# A nanobody against a Eubacteriaceae helix-turn-helix protein

We start with a 117-residue nanobody that has no reliably predicted way of sitting on its target, a helix-turn-helix domain-containing protein from Eubacteriaceae. Every structure and binding outcome here is a computer prediction, with nothing measured at the bench.

Target sequence: MKDDRLYTIAEASEILGCSKNLIYDLINNGLIRGLKLGRLKIRKATLEEFMEKYDGQDLSDFENIRPYTPDQEAAS

Starting nanobody: QVQLQESGGGLVQAGGSLRLSCKASGIAISALSTTWYRQAPGKERELVALIVLRGIALTVDSVKGRFTISRDNVQNTVYLEMNNLKPEDTAVYYCNAYDKETDEDYWGQGTQVTVSS

In silico complex, binder last:
């Protein structure tokens, strides 16, 4: 199924719940691939891949109510 | 009303570790998307790490594997744990928090991190 939907920077920022400036930063750091065809856009599939790659939580995140635990004790 | 206070910076030898804190007041940190930036002398401010409302957390490639971002909703604080520090990590580190409901950004004043070789 083709996915030809393109998001504006404003739309991407709403989806992630972050500022437009952060979206620009993500693109500039190569963390999200933007389309640079005269205007900056993000393909829907690209944003979904980003969210899946970096989403450390799923629908079971209510079980993750414990306080943060450091990444193992490797430092020390 | 809403204020961010960074802390935890300092002077450290290469290979050492520091943990930066960004403590929020006036709003719950869980309602904010938080980003760490840094600015080294003579360079532009650059993205380091982020944790957004959806629980997405990442670090940029230059610090991947060495820095970890986390959020503690009880302490109302976002942390940046920095390990295996290198002289190139020397910079002022800034925390930015974004409130989606008001479309406002908040910035801390920055905390200096200096890594000696």
């Amino acid at each position: 199924m083709k996915d030809d939907r393109l998001y504006t920077i404003a739309e991407a920022s709403e989806i992630l719940g972050c500022s437009k400036n952060l979206i620009y930063d993500l693109i500039n750091n190569g963390l999200i691939r933007g389309l640079k065809l005269g205007r900056l856009k993000i393909r829907k599939a690209t944003l979904e891949e980003f969210m899946e790659k970096y989403d450390g939580q799923d629908l079971s995140d209510f079980e993750n109510i414990r306080p943060y635990t450091p990444d193992q004790e490797a430092a020390s | 009303q809403v204020q961010l206070q960074e802390s935890g910076g300092g002077l450290v030898q290469a290979g050492g570790s520091l943990r930066l804190s960004c403590k929020a007041s006036g709003i719950a940190i869980s309602a904010l998307s938080t980003t760490w930036y840094r600015q080294a002398p003579g360079k532009e401010r650059e993205l380091v790490a982020l944790i957004v409302l959806r629980g997405i957390a990442l670090t940029v490639d230059s610090v991947k594997g060495r820095f970890t971002i986390s959020r503690d909703n009880v302490q109302n604080t976002v942390y940046l744990e920095m390990n295996n520090l290198k002289p190139e990590d020397t910079a002022v580190y800034y925390c930015n928090a974004y409130d989606k409901e008001t479309d406002e950004d908040y910035w801390g004043q920055g905390t200096q991190v200096t890594v000696s070789s």

Residues are numbered sequentially along each chain, without an antibody numbering scheme. Mutations are always in the binder, whose three binding loops are CDR1, CDR2 and CDR3. Each design is made from the running best and compared with it.

## CDR2 and CDR1

Q: Is A57→I, in CDR2, an upgrade over the starting design for predicted binding?

A: Yes, it's an upgrade, and it becomes the running best. A defined pose appears, with the backbone of binder I57 hydrogen-bonded to that of target Y54. Alanine has the same backbone groups, so the benefit may be indirect: β-branched isoleucine favors an extended chain, which suits such pairing.

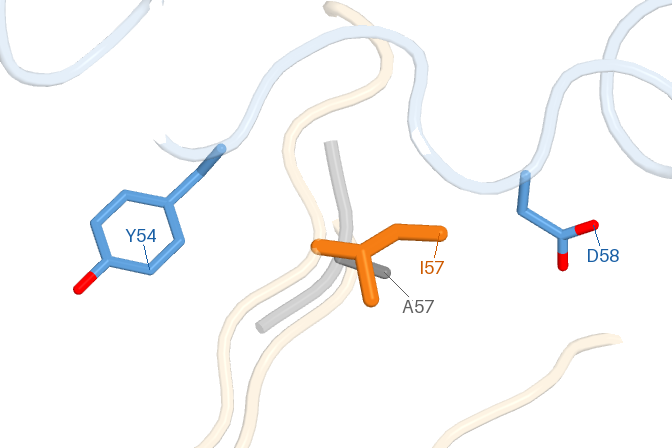
A57→I near target Y54 and D58, with the earlier binder laid onto the new pose; old side chains are gray, new ones orange and target residues blue. Throughout, dashed lines are the polar contacts of just the one model drawn; a bond that most other predictions lack is treated as absent in the text.

Q: Does predicted binding survive A31→R, in CDR1, intact?

A: Yes, intact, at about the same level. Neither alanine nor arginine keeps a steady hold on the target, which may be why the added length and charge matter little. The running best keeps A31.

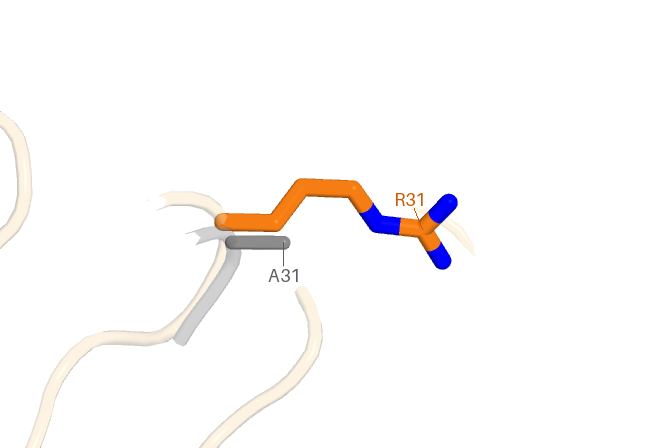
A31→R, with no target residue near enough to draw.

Q: For modelled binding, is the I56→Y variant in CDR2 an upgrade or a downgrade?

A: A large downgrade. Binder I56 nestles against target F50, M51 and Y54, a hydrophobic patch on a helix. With tyrosine, the nanobody has no dependable placement. The broad ring and its polar hydroxyl probably fit poorly where a compact aliphatic group sat.

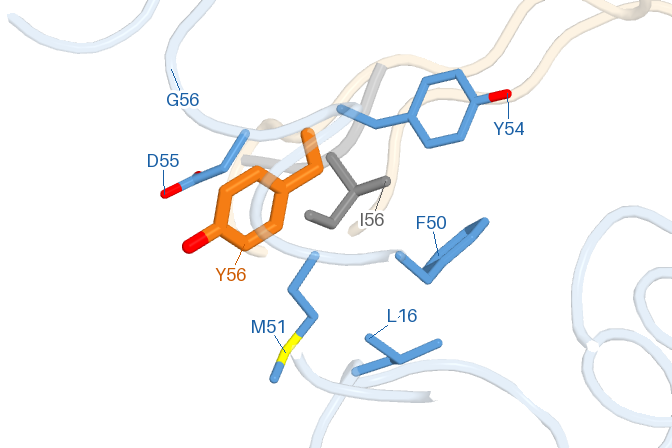
I56→Y laid onto the earlier pose, beside target F50, M51 and Y54.

Q: Is L53→F, also in CDR2, harmful or helpful to the predicted complex?

A: Very harmful. Binder L53 only grazes target L16 and G17, yet phenylalanine leaves the pose uncertain. Such light contacts hardly explain so large a loss, though there may be no room for a rigid ring.

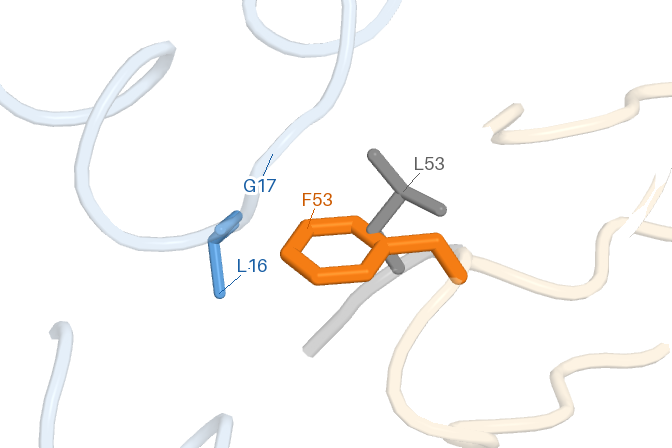
L53→F beside target L16 and G17.

## CDR3 and its neighboring loops

Q: True or false: the D99→R variant in CDR3 is predicted to outperform the running best in binding.

A: True, and R99 is carried forward. The nanobody shifts on the target, but neither residue makes a lasting contact. Swapping a negative charge for a positive one might suit this acidic target at a distance; the contacts themselves offer no explanation.

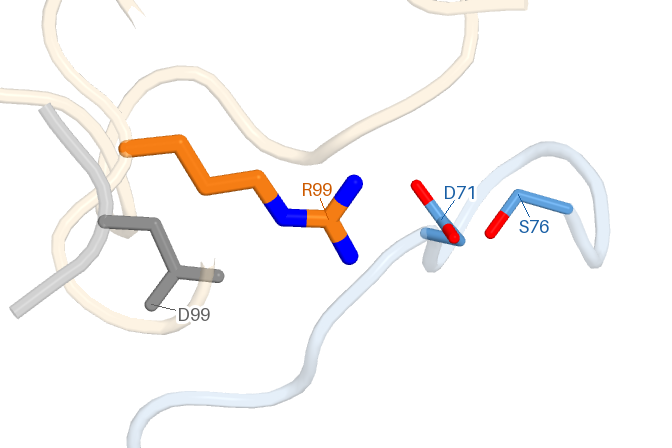
D99→R with target D71 and S76.

Q: Is L50→W/V52→L/Y98→F, spanning CDR2 and CDR3, an upgrade for computed binding?

A: No, it's a steep downgrade. In the running best, binder L50 rests on target L22, binder V52 on target C18, and binder Y98 on the target's G17, C18 and S19 loop. The variant finds no convincing pose. Enlarging two packed side chains could crowd the interface, but this design alone cannot assign blame.

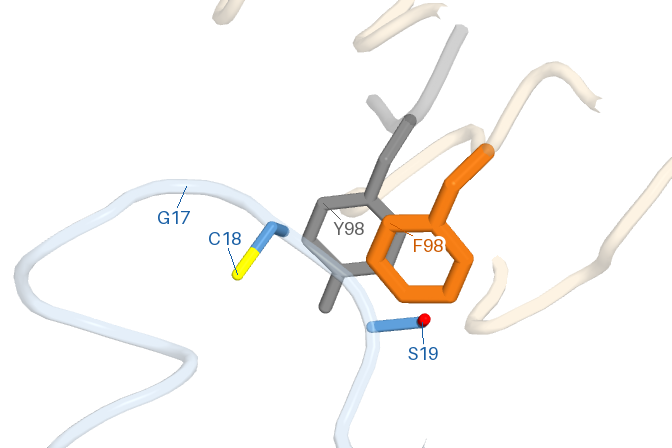
The Y98→F mutation beside target G17, C18 and S19.

Q: Does modelled binding survive Y98→M intact?

A: No, it weakens sharply. The binder's tyrosine lies against target G17, C18 and S19, and with methionine no clear pose remains. Small residues leave a loop's backbone exposed, and a flat ring plausibly covers that surface better than a flexible chain.

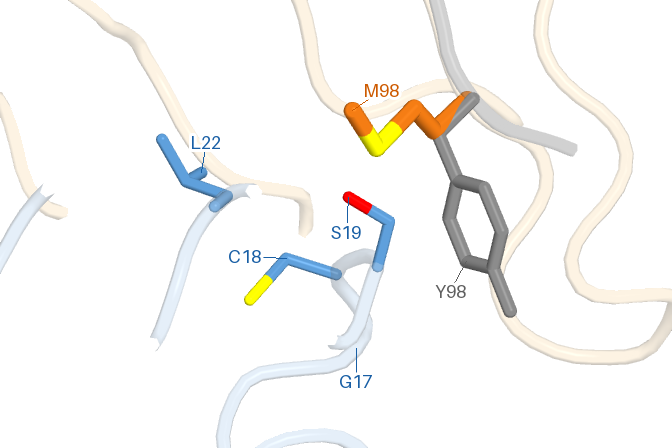
Y98→M laid onto the earlier pose, near target G17, C18, S19 and L22.

Q: For predicted binding, is the Y98→L variant an upgrade or a downgrade?

A: A large downgrade. With leucine replacing the ring that covers target G17 through S19, the nanobody again cannot be placed reliably. Leucine and methionine are both hydrophobic, so that property alone seems insufficient here.

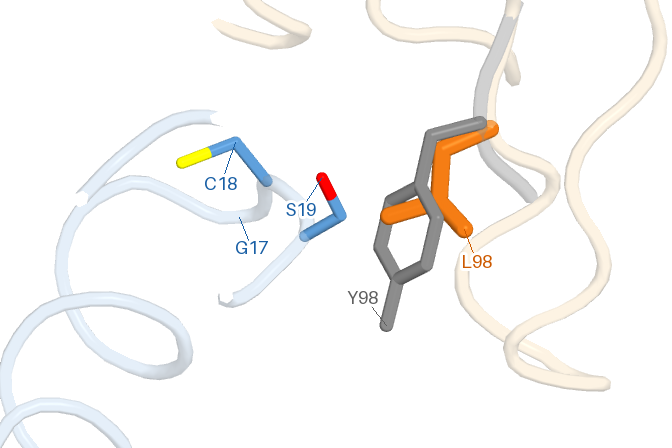
Y98→L laid onto the earlier pose, near target G17, C18 and S19.

Q: Is A31→R/T34→V/K100→L, across CDR1 and CDR3, harmful or helpful to the modelled complex?

A: Helpful, and all three mutations join the running best. Binder R31 now leans on target I65, where alanine had no steady partner. Binder position 100 trades lysine's salt bridge with target E14 for leucine's packing against target G17. Position 34 makes no stable contact before or after.

The pose also moves, and binder R71 gains a hydrogen bond to the backbone of target L59. Since A31→R alone was neutral in an earlier background, its new contact may depend on this pose. No single mutation can claim the gain.

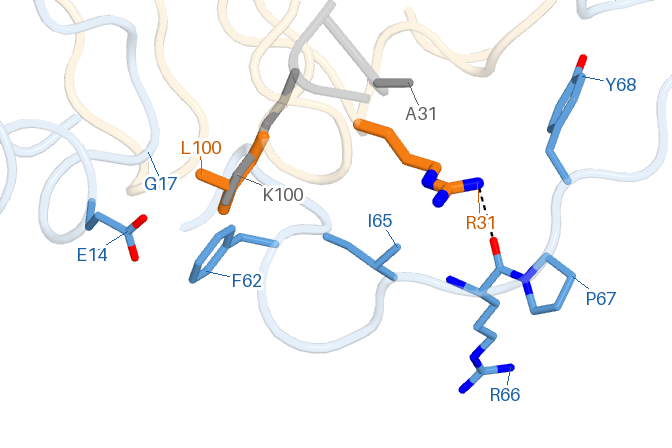
K100→L and A31→R, with target residues including E14, G17, F62 and I65.

Q: True or false: the D105→G variant in CDR3 is expected to bind better than the running best.

A: True, and it takes over as the running best. Binder D105 only brushes target S19, and glycine has no steady contact, while over in CDR2, binder R54 gains packing against target M51. Removing a negative charge or loosening CDR3 may let the other loops settle more closely.

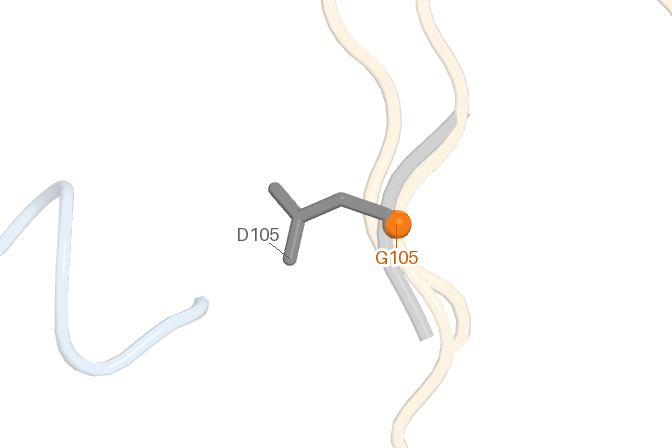
D105→G, with the earlier binder laid onto the new pose and no target residue near enough to draw.

## The target's hydrophobic surfaces and adjoining loops

Q: Is L53→F/G55→F/L100→I, in CDR2 and CDR3, an upgrade for predicted binding?

A: No, it's a major downgrade. By now, binder L53 lies against target G17, F62 and I65, and binder L100 against target F62, I65 and P67. In the variant's shifted pose, F53 merely skims target L16, and I100 sits by target E14 and G17. Binder F55 keeps glycine's backbone hydrogen bond with target G56 and adds contact with target Q57.

Elsewhere, binder S30 loses its hydrogen bond to target D61, binder R31 leaves target I65, and binder R54 loses its backbone pairing with target L16. Releasing the surface around target F62 and I65 probably costs more than the new contacts return, though the mutations' shares cannot be separated.

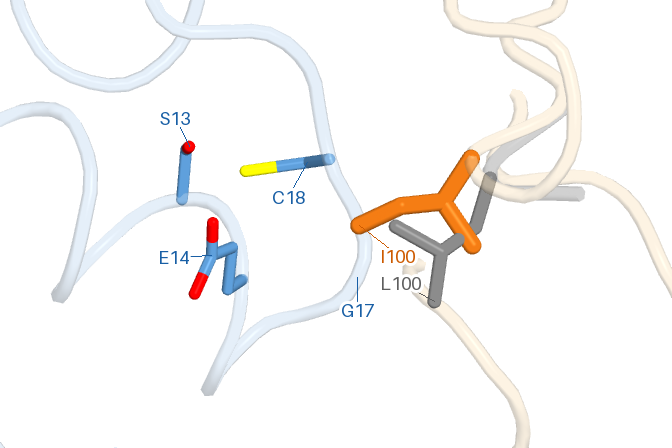
L100→I near target S13, E14, G17 and C18, with the earlier binder laid onto the new pose.

Q: Does computed binding survive L58→I, in CDR2, intact?

A: No, it weakens greatly. Both isomers touch target L31, F50 and Y54, but the pose shifts, and binder S30, R31 and L53 lose their respective contacts with target D61, I65 and F62. Moving the side chain's branch closer to the backbone may tilt the nanobody enough to loosen a distant patch.

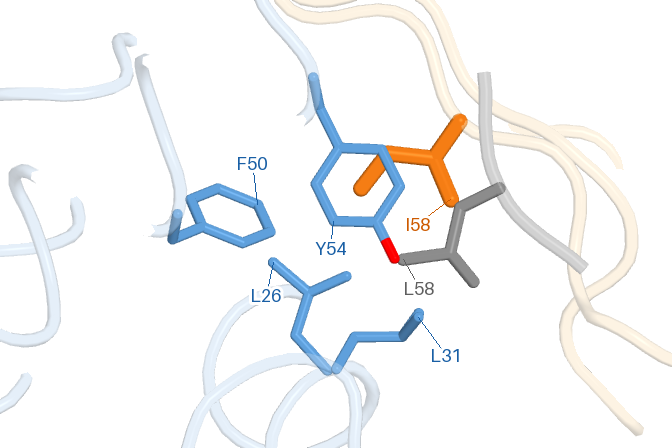
L58→I among target L26, L31, F50 and Y54.

Q: For modelled binding, is Y98→F on its own an upgrade or a downgrade?

A: Neither; it's a sideways move, so Y98 stays. Phenylalanine still covers target C18 and S19, though no longer G17. Binder S33 loses its hydrogen bond to the backbone of target G17, while binder V52 gains contact with target L16.

The ring therefore seems to matter more than the hydroxyl. This also casts suspicion on L50→W or V52→L in the earlier triple mutant, although the background has changed since then.

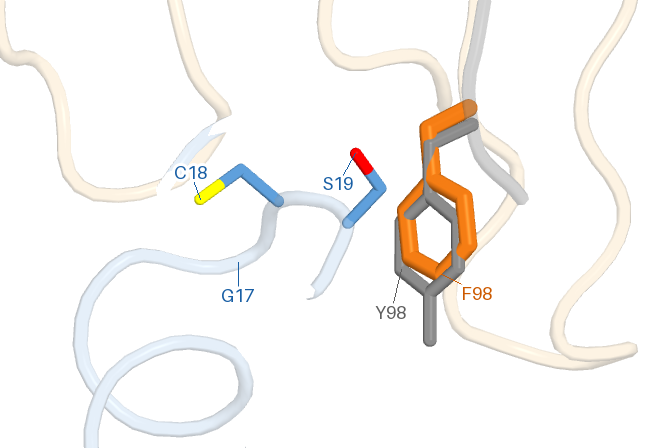
Y98→F beside target G17, C18 and S19.

Q: Is G55→E, in CDR2, harmful or helpful to the predicted complex?

A: Very harmful. The backbone hydrogen bond with target G56 persists, yet binder S30, R31 and L53 again let go of target D61, I65 and F62. The local contact does not explain this. Glycine may permit a turn that other residues strain, and added negative charge may be unwelcome on an acidic target.

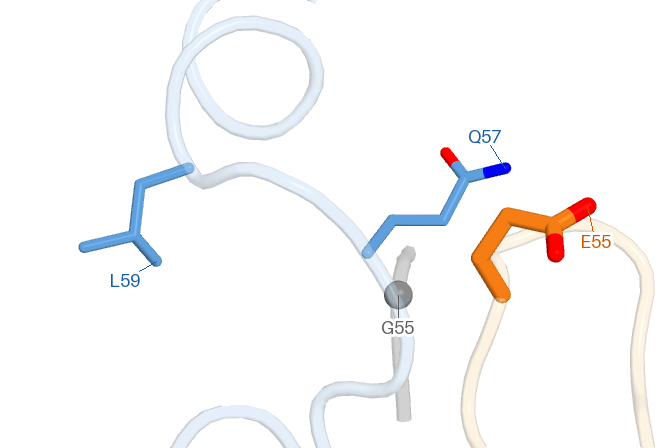
G55→E near target Q57 and L59.

Q: True or false: the I56→K variant would outperform the running best in computed binding.

A: False, it would fall far short. Isoleucine's seat on target F50, M51 and Y54 gives way to an unresolved pose, probably because burying a charge there is costly. Taken with the tyrosine result, this suggests a need for both compact shape and nonpolar character.

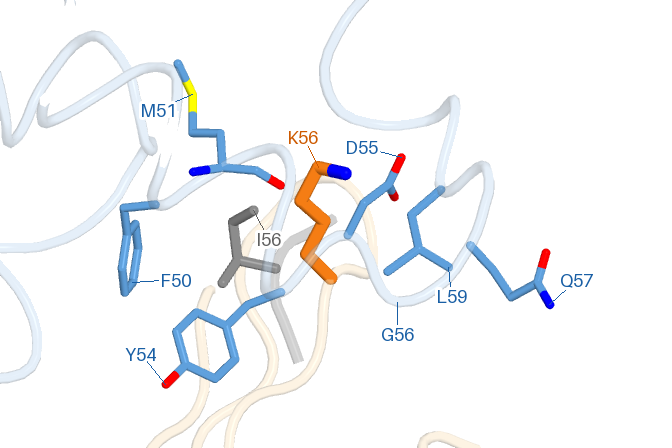
I56→K laid onto the earlier pose, with target residues including F50, M51 and Y54.

Q: Is Y98→N an upgrade over the running best for predicted binding?

A: No, it's a severe downgrade. A short polar amide replaces the ring on target G17, C18 and S19, and no trustworthy pose emerges. Of the replacements tried here, only the aromatic one preserves predicted binding.

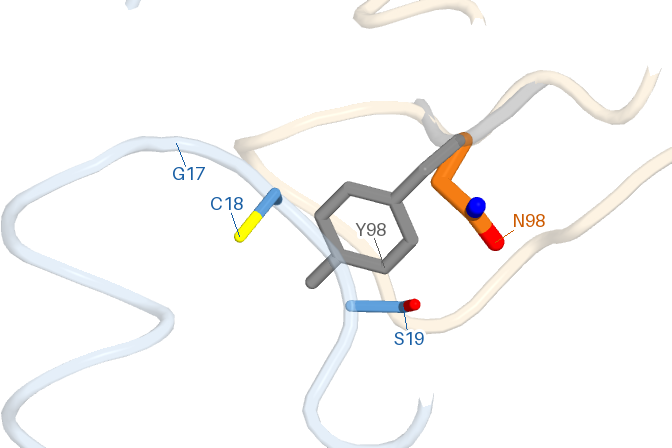
Y98→N laid onto the earlier pose, beside target G17, C18 and S19.

## The whole interface

The best design overall carries A31→R/T34→V/A57→I/D99→R/K100→L/D105→G. Its predicted binding is far better than the starting design's, and confidence in its modelled interface is moderate.

Final nanobody: QVQLQESGGGLVQAGGSLRLSCKASGIAISRLSVTWYRQAPGKERELVALIVLRGIILTVDSVKGRFTISRDNVQNTVYLEMNNLKPEDTAVYYCNAYRLETDEGYWGQGTQVTVSS

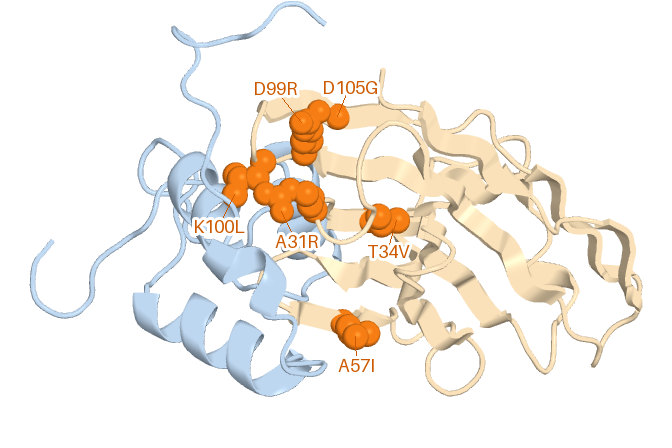
The final complex, with the target pale blue, the binder pale orange and side chains that differ from the start as orange spheres.

The predictions favor an interface centered on CDR2. Binder R54, G55 and I57 pair their backbones with target L16, G56 and Y54, respectively, while binder I56 and L58 cover the hydrophobic patch around target F50 and Y54. Shape appears to matter closely: the preferred residues are glycine at 55, isoleucine at 56 and 57, and leucine at 58.

They also favor an aromatic ring at binder position 98, over target C18 and S19, and leucines at binder positions 53 and 100, against target F62 and I65. Binder S30, R31 and E101 add contacts around target D61 and I65. In the framework, binder Y37 and R45 engage target D25 through a hydrogen bond and a salt bridge, though neither was varied. Replacing the aspartates at binder positions 99 and 105 helps predicted binding, apparently indirectly.

The predictions argue against tyrosine or lysine at binder position 56, phenylalanine at 53, glutamate at 55, isoleucine at 58 and nonaromatic residues at 98. Above all, they favor a binder that holds the target's F50 patch while still reaching its F62 and I65.